# A helical minibinder against a peptidase C-terminal domain

The target is a protein from Oscillatoriales that contains a peptidase C-terminal archaeal/bacterial domain, and the sequence used here may be just one domain of it. Its binding site is made almost entirely of loops. The binder is a 65-residue helical minibinder.

Target sequence: MVTLNTIPALAQEENKEANFDSLILSPGFSPNLTSEGGQVQGYTNGSFPLSSKANSDRNGNPCIGYGDTTPDHKLVLEQDFSNLTVKVNSQGQGTTLVIQGPDNQTFRCGDGIESTNDAIVKDQIWKAGTYWIWVGTVDSGKMLNYTLTVRE

Starting binder sequence: ETEAERRHREAMETIDEMIEQFRRAGSERERRTWTRRAVYYAPSLPKGPEVVAEVRRRLAEAARQ

Predicted complex (target, then binder):
């Protein structure tokens, strides 16, 4: 009889793919719409070092910041995009971005340190597929409300 | 090489690249940006405070060259 080991770990974090709402985008989407467009909301939380996902991205950018181990948003691109900009608006309070996908070894990382302190990833060659987004903070454990916007 | 050792080596290579970007920076604003990135990055590593101190030392040396 095994009485000490059966803590039902399954009572925990529900089986979520991401903490907040997903984005599903096809070319021509409106970046200013929260429903069926390029905008979602969330908040930062956690002390997990996002550099554990990747030290640097596909372009040599460092991946910095602290957040949740669970992705904050799922991003589905229904077709290829030549260019996308992903930007976090948290009123300059020091956010970061890590984006994984569409395969599990490709990363795009951004911060706003050179400019507004609101994180930004601007990159080209986004293949259709599923991406995972972490929104972090430069200072561990900060809880910041944000709006994340994707645009072409 | 263990997994932890590999991750550390790769992280230090990332720091090396950030210091190189600091050396190549064409403005004080750009130098400050790379200093902040390196200093924000280093605490995420094992023995973070020691790494931060080393990064600051290397940046100070680079600034004199």
């Amino acid at each position: 009889m095994v009485t000490l080991n059966t803590i039902p770990a399954l009572a925990q974090e529900e089986n979520k793919e991401a903490n907040f709402d997903s984005l599903i985008l096809s070319p021509g989407f409106s970046p200013n719409l929260t429903s069926e467009g390029g905008q979602v909301q969330g908040y930062t939380n956690g002390s997990f070092p996002l550099s554990s996902k990747a030290n640097s991205d596909r372009n040599g950018n460092p991946c910095i910041g602290y957040g949740d181990t669970t992705p904050d948003h799922k991003l589905v691109l229904e077709q290829d995009f030549s260019n996308l900009t992903v930007k976090v608006n948290s009123q300059g309070q020091g956010t970061t971005l890590v984006i994984q996908g569409p395969d599990n070894q490709t990363f795009r990382c951004g911060d706003g340190i050179e400019s507004t302190n609101d994180a930004i990833v601007k990159d080209q060659i986004w293949k259709a597929g599923t991406y995972w987004i972490w929104v972090g903070t430069v200072d561990s454990g900060k809880m910041l409300n944000y709006t994340l916007t994707v645009r072409e | 090489e263990t997994e932890a050792e590999r991750r550390h080596r790769e992280a230090m290579e990332t720091i090396d690249e950030m210091i190189e970007q600091f050396r190549r920076a064409g403005s004080e604003r750009e130098r400050r940006t790379w200093t902040r990135r390196a200093v924000y990055y280093a605490p995420s590593l094992p023995k973070g405070p020691e790494v931060v101190a080393e990064v600051r030392r290397r940046l100070a040396e680079a600034a004199r060259q």

All structures and effects on binding described here are computed predictions, not laboratory measurements.

In the starting design, the binder's second helix supplies most of the interface. Its T33 rests against target I113 and E114, its R36 against I113, and its Y40 against I113 and V138. Binder R37 forms a salt bridge with target D111. Binder Y41 lies on target S51 and I64 and hydrogen-bonds to N55, while binder S44 meets target S51 and Y66. Target P62 is covered by binder W34 and, from the first helix, M18.

Each mutant is made from the running best, initially the starting design, and compared with it.

## The second helix, facing target P62, D111 and I113

Y40W enlarges the aromatic binder residue that sits on target I113 and V138. Predicted affinity shows no departure from the running best. Tryptophan touches the same residues as tyrosine, which suggests that the larger ring finds little additional surface to use. Y40 stays.

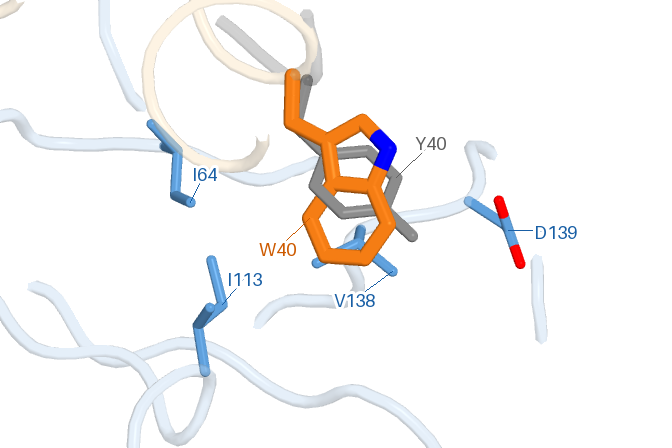
Binder edit Y40W, with the old side chain in gray, the new one in orange, and target I64, I113, V138 and D139 in blue. These views use one predicted model apiece and draw its polar contacts as dashes; the text goes by what most predictions agree on, which may be fewer bonds.

R29K exchanges one positive side chain for another at a binder position that only grazes target E114. The mutant is predicted to be on par with the running best. Lysine makes a hydrogen bond to the backbone of target E114, but such a bond at the rim of an interface may do little more than replace one to water. The edit is not kept.

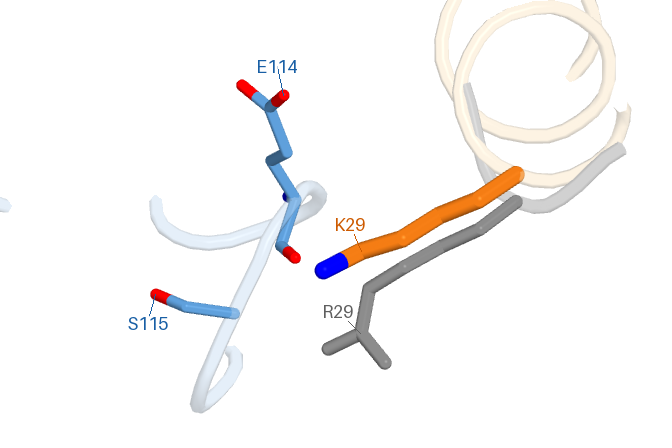
Binder edit R29K beside target E114 and S115.

W34Y puts a smaller aromatic ring where the binder's tryptophan covers target P62. The edit is expected to make the design bind the target worse. The mutant cannot be placed reliably on the target, so its contacts are unknown. Proline rings stack well against aromatic faces, and the broad indole plausibly offers a better one than tyrosine does. W34 is retained.

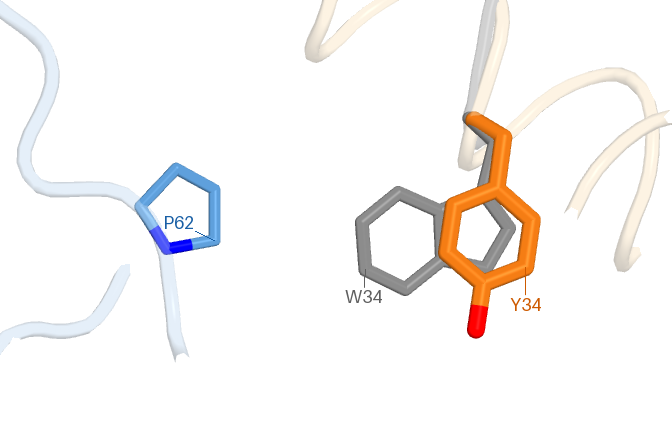
Binder edit W34Y beside target P62.

R37P replaces the binder arginine that pairs with target D111. Predicted affinity declines steeply from the running best, and no dependable bound arrangement emerges. Proline removes the positive charge and also lacks the backbone NH needed for helical hydrogen bonding. Either loss could matter, and this mutant cannot separate them. R37 stays.

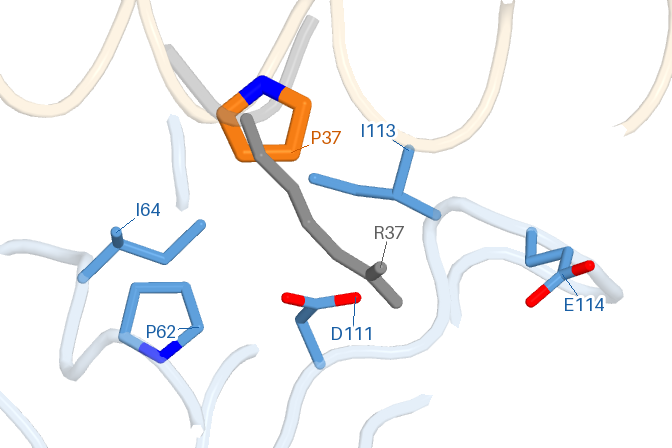
Binder edit R37P, laid onto the earlier design's pose, with target P62, I64, D111, I113 and E114.

R29S shortens and neutralizes the binder side chain that brushes target E114. In the prediction, this mutant is about as good a binder as the running best. Serine has no lasting contact with the target. Since arginine, lysine and serine fare alike, position 29 appears to contribute little, and it is left as arginine.

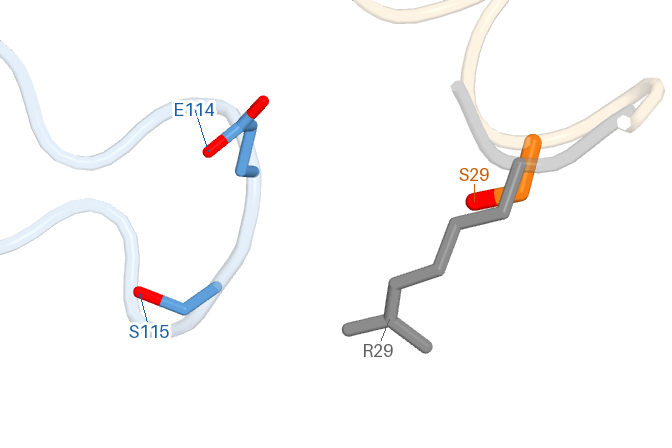
Binder edit R29S near target E114 and S115.

## The middle of the site, around target I64

Y40I swaps the binder's ring on target I113 and V138 for a branched aliphatic side chain. The edit is predicted to make the design bind better, and the mutant becomes the running best. I40 keeps target V138, exchanges I113 for I64, and forms a backbone hydrogen bond to target Y66. Binder R37 now also lies against target I64. The compact side chain probably lets the helix settle more snugly on this nonpolar patch.

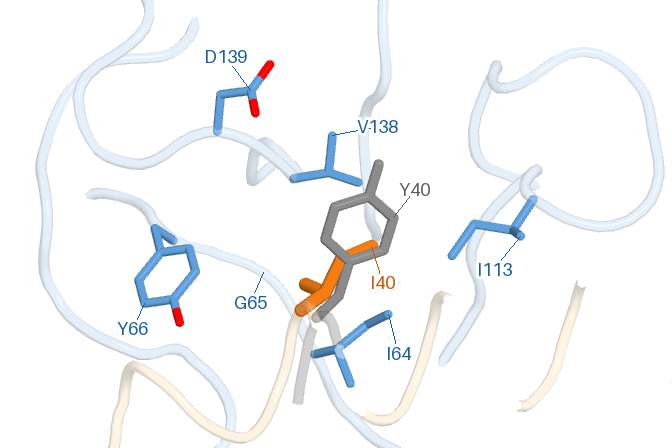
Binder edit Y40I among target I64, G65, Y66, I113, V138 and D139.

I40F restores a ring, now without a hydroxyl, where binder I40 contacts target I64 and V138 and bonds through its backbone to Y66. Computed affinity declines from the running best. Phenylalanine preserves the backbone bond and the V138 contact but touches target I113 in place of I64, as tyrosine and tryptophan do. The advantage of isoleucine therefore seems to lie in its shape more than in the absence of a hydroxyl. I40 stays.

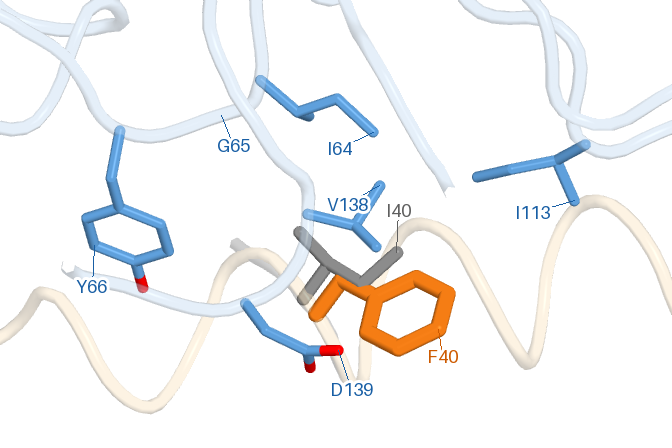
Binder edit I40F with target I64, Y66, I113 and V138.

R37Y places a neutral aromatic residue where the binder's arginine leans on target I64 and pairs with D111. The mutant is predicted to be a far poorer binder than the running best and is set aside. Its position on the target is uncertain. Tyrosine is much more compatible with a helix than proline, so this result points to the loss of arginine's charge and flexible reach as a cost in itself.

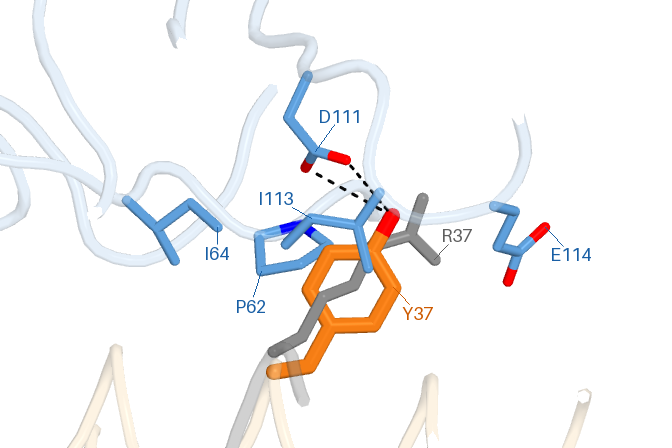
Binder edit R37Y with target P62, I64, D111, I113 and E114.

Y41V shrinks the binder residue that spans target S51 and I64 and hydrogen-bonds to N55. The edit is expected to make the design bind much worse. Valine reaches only target I64, and a new hydrogen bond from binder T14 to target N55 evidently does not compensate. The site seems to need a side chain broad enough to cover it, so Y41 remains.

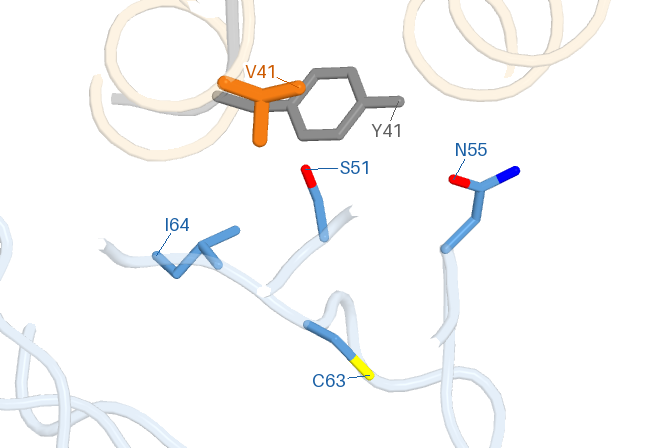
Binder edit Y41V against target S51, N55, C63 and I64.

## The flanks, at target Y66, N55 and E114

S44G removes the side chain of a binder residue that, in the running best, touches target P49 and makes a backbone hydrogen bond to Y66. Predicted affinity improves over the running best, and G44 is carried forward. The backbone bond survives while the P49 contact disappears. Glycine usually costs helix stability, and these contacts do not explain the gain.

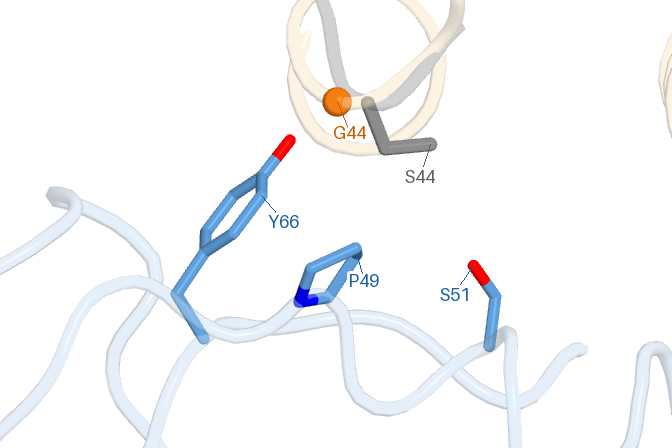
Binder edit S44G near target P49, S51 and Y66.

T14L, on the binder's first helix, replaces a small polar residue resting on target N55 with a larger nonpolar one. The mutant is modelled as a poorer binder than the running best. Leucine contacts target P62 instead, and binder Y41 loses its hydrogen bond to target N55. The added bulk may disturb the fit around that asparagine. T14 is kept.

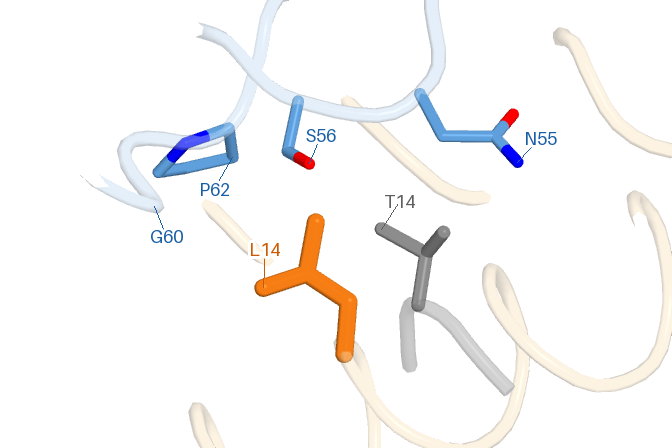
Binder edit T14L with target N55, S56, G60 and P62.

T14H puts a polar ring at the same binder position, where threonine meets target N55. This edit is predicted to make the design bind far worse. Histidine touches target N55 and S56, while binder R37 shifts its packing from target I64 to P62. Both larger replacements thus alter contacts elsewhere, suggesting that position 14 has little spare room whatever the polarity. Threonine again stays.

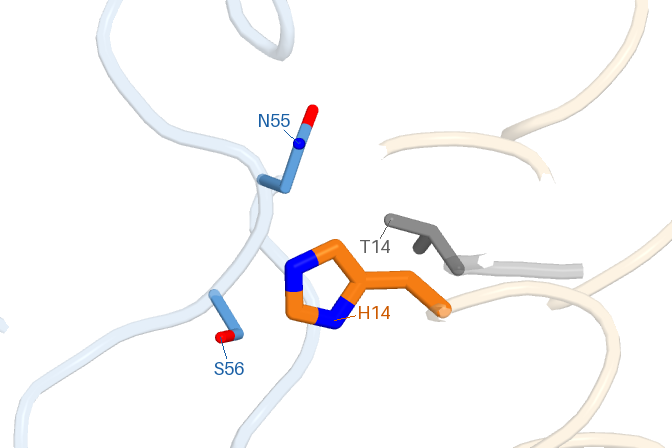
Binder edit T14H beside target N55 and S56.

T33V+P43A changes two binder residues: T33, which lies on target I113 and E114, and P43, which only skims target Y66. Computed affinity improves over the running best, and both edits are carried forward. V33 and A43 have the same contacts as their predecessors, but binder R37 gains packing and a salt bridge with target E114. Valine may suit the nonpolar target I113 better, and alanine may regularize the helix. Neither edit is tested alone, so the credit cannot be assigned.

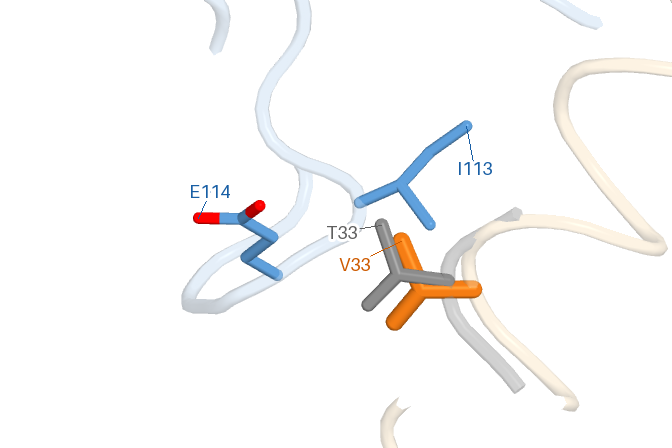
Binder edit T33V against target I113 and E114.

## The surface from target S51 across I64 to D111

I40W+A43Y introduces two large aromatic residues into the binder. I40 contacts target I64 and V138 and has a backbone bond to Y66, while A43 makes only glancing contact with Y66. The mutant is predicted to be a far poorer binder than the running best, and neither edit is kept. No trustworthy placement is available to show its contacts. Crowding is plausible and would agree with the preference for isoleucine over rings at position 40, but Y43 may contribute as well.

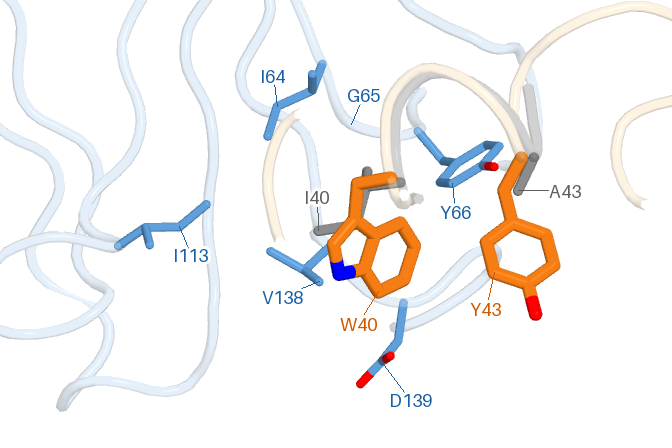
Binder edits I40W+A43Y with target I64, G65, Y66, I113, V138 and D139.

Y41F removes the hydroxyl from the binder tyrosine that covers target S51, N55 and I64 and hydrogen-bonds to N55. The edit is expected to make the design bind better, and it enters the running best. Phenylalanine covers the same residues without the hydrogen bond. The ring appears to be what matters, and the hydroxyl may cost more to strip of water than its bond repays.

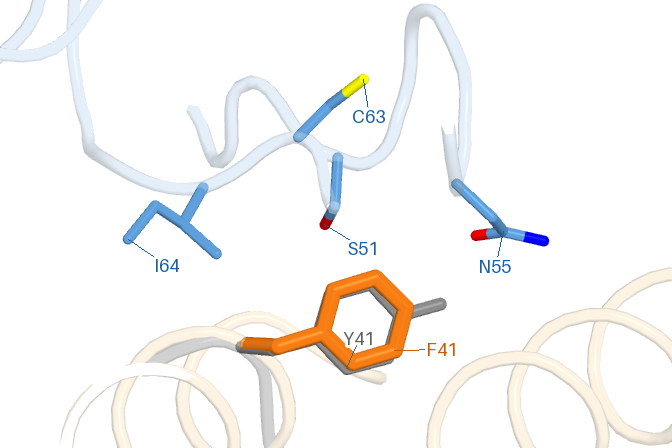
Binder edit Y41F against target S51, N55, C63 and I64.

G44M adds a long, flexible side chain where the binder's glycine now only brushes target P49, S51 and Y66. Predicted affinity shows no real departure from the running best. Methionine lies against target P49, I64, G65 and Y66, but the cost of ordering it may offset that packing. Small size is evidently not a strict requirement here, although G44 stays.

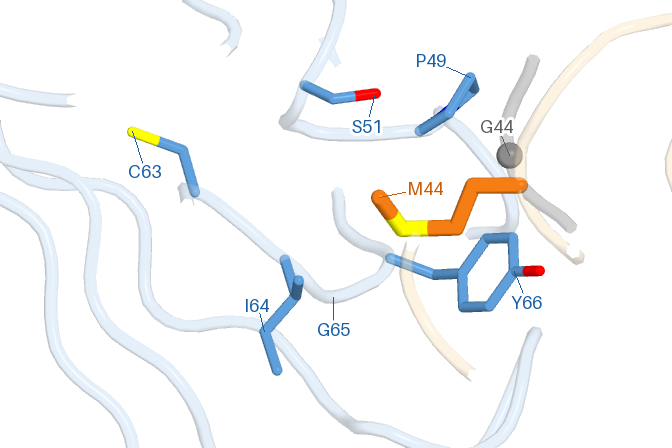
Binder edit G44M among target P49, S51, I64, G65 and Y66.

F41A cuts the binder's ring on target S51, N55 and I64 back to a methyl group. The mutant is computed to be a much poorer binder than the running best. Binder A41 and I40 make backbone hydrogen bonds to target Y66, but the ring's packing is gone and binder T14 loses touch with target N55. As with valine, the likely cause is too little side chain to cover the patch. F41 is retained.

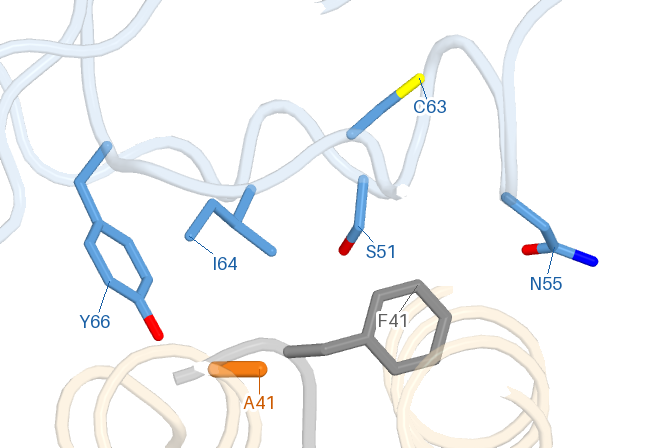
Binder edit F41A with target S51, N55, C63, I64 and Y66.

R37F substitutes a nonpolar ring for the binder arginine that now pairs with both target D111 and E114. The edit is predicted to make the design bind far worse, and it is not kept. The bound arrangement is again unresolved. Proline, tyrosine and phenylalanine all lack a positive charge, so the simplest inference is that this acidic part of the target needs a cationic partner.

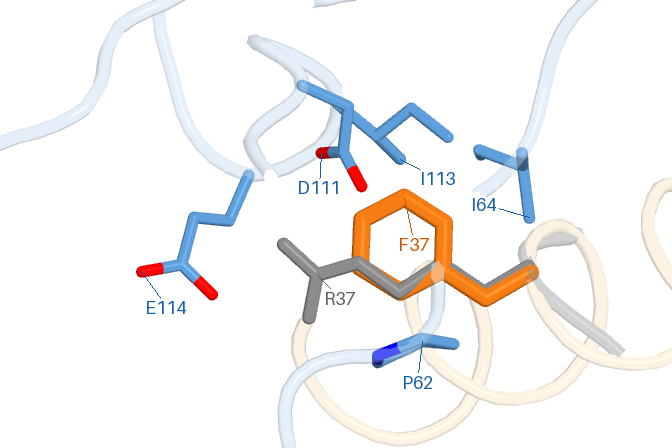
Binder edit R37F, laid onto the earlier design's pose, with target P62, I64, D111, I113 and E114.

## The interface as a whole

The best design of the series carries T33V+Y40I+Y41F+P43A+S44G. It is predicted to bind far better than the starting design, and its interface is modelled with confidence.

Final binder sequence: ETEAERRHREAMETIDEMIEQFRRAGSERERRVWTRRAVIFAAGLPKGPEVVAEVRRRLAEAARQ

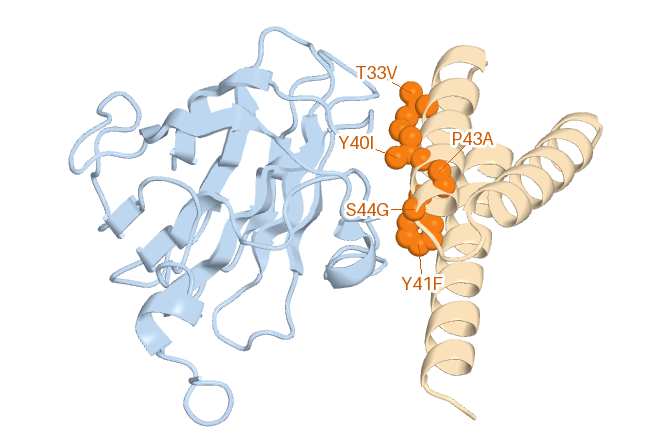
The whole final complex, with the target in pale blue, the binder in pale orange, and side chains that differ from the start as orange spheres.

The predictions favor a helix that pairs charge with well-fitted nonpolar packing. Binder position 37 calls for arginine, facing target D111 and E114. Position 40 does best with compact, branched isoleucine on target I64 and V138. Position 41 needs an aromatic ring, preferably phenylalanine, over target S51, N55 and I64.

Around this core, the favored binder has W34 and M18 on target P62, R36 on target I113, and a small threonine at position 14 beside target N55. Binder V33 and A43 are supported only as a pair. Position 29 accepts arginine, lysine or serine, while at position 44 glycine ranks above serine and about level with methionine.

The predictions argue against proline or aromatic residues at binder position 37, rings at 40, small side chains at 41, tyrosine at 34 and added bulk at 14. Throughout, they reward the fit of the central side chains more consistently than an extra hydrogen bond or additional contact at the rim.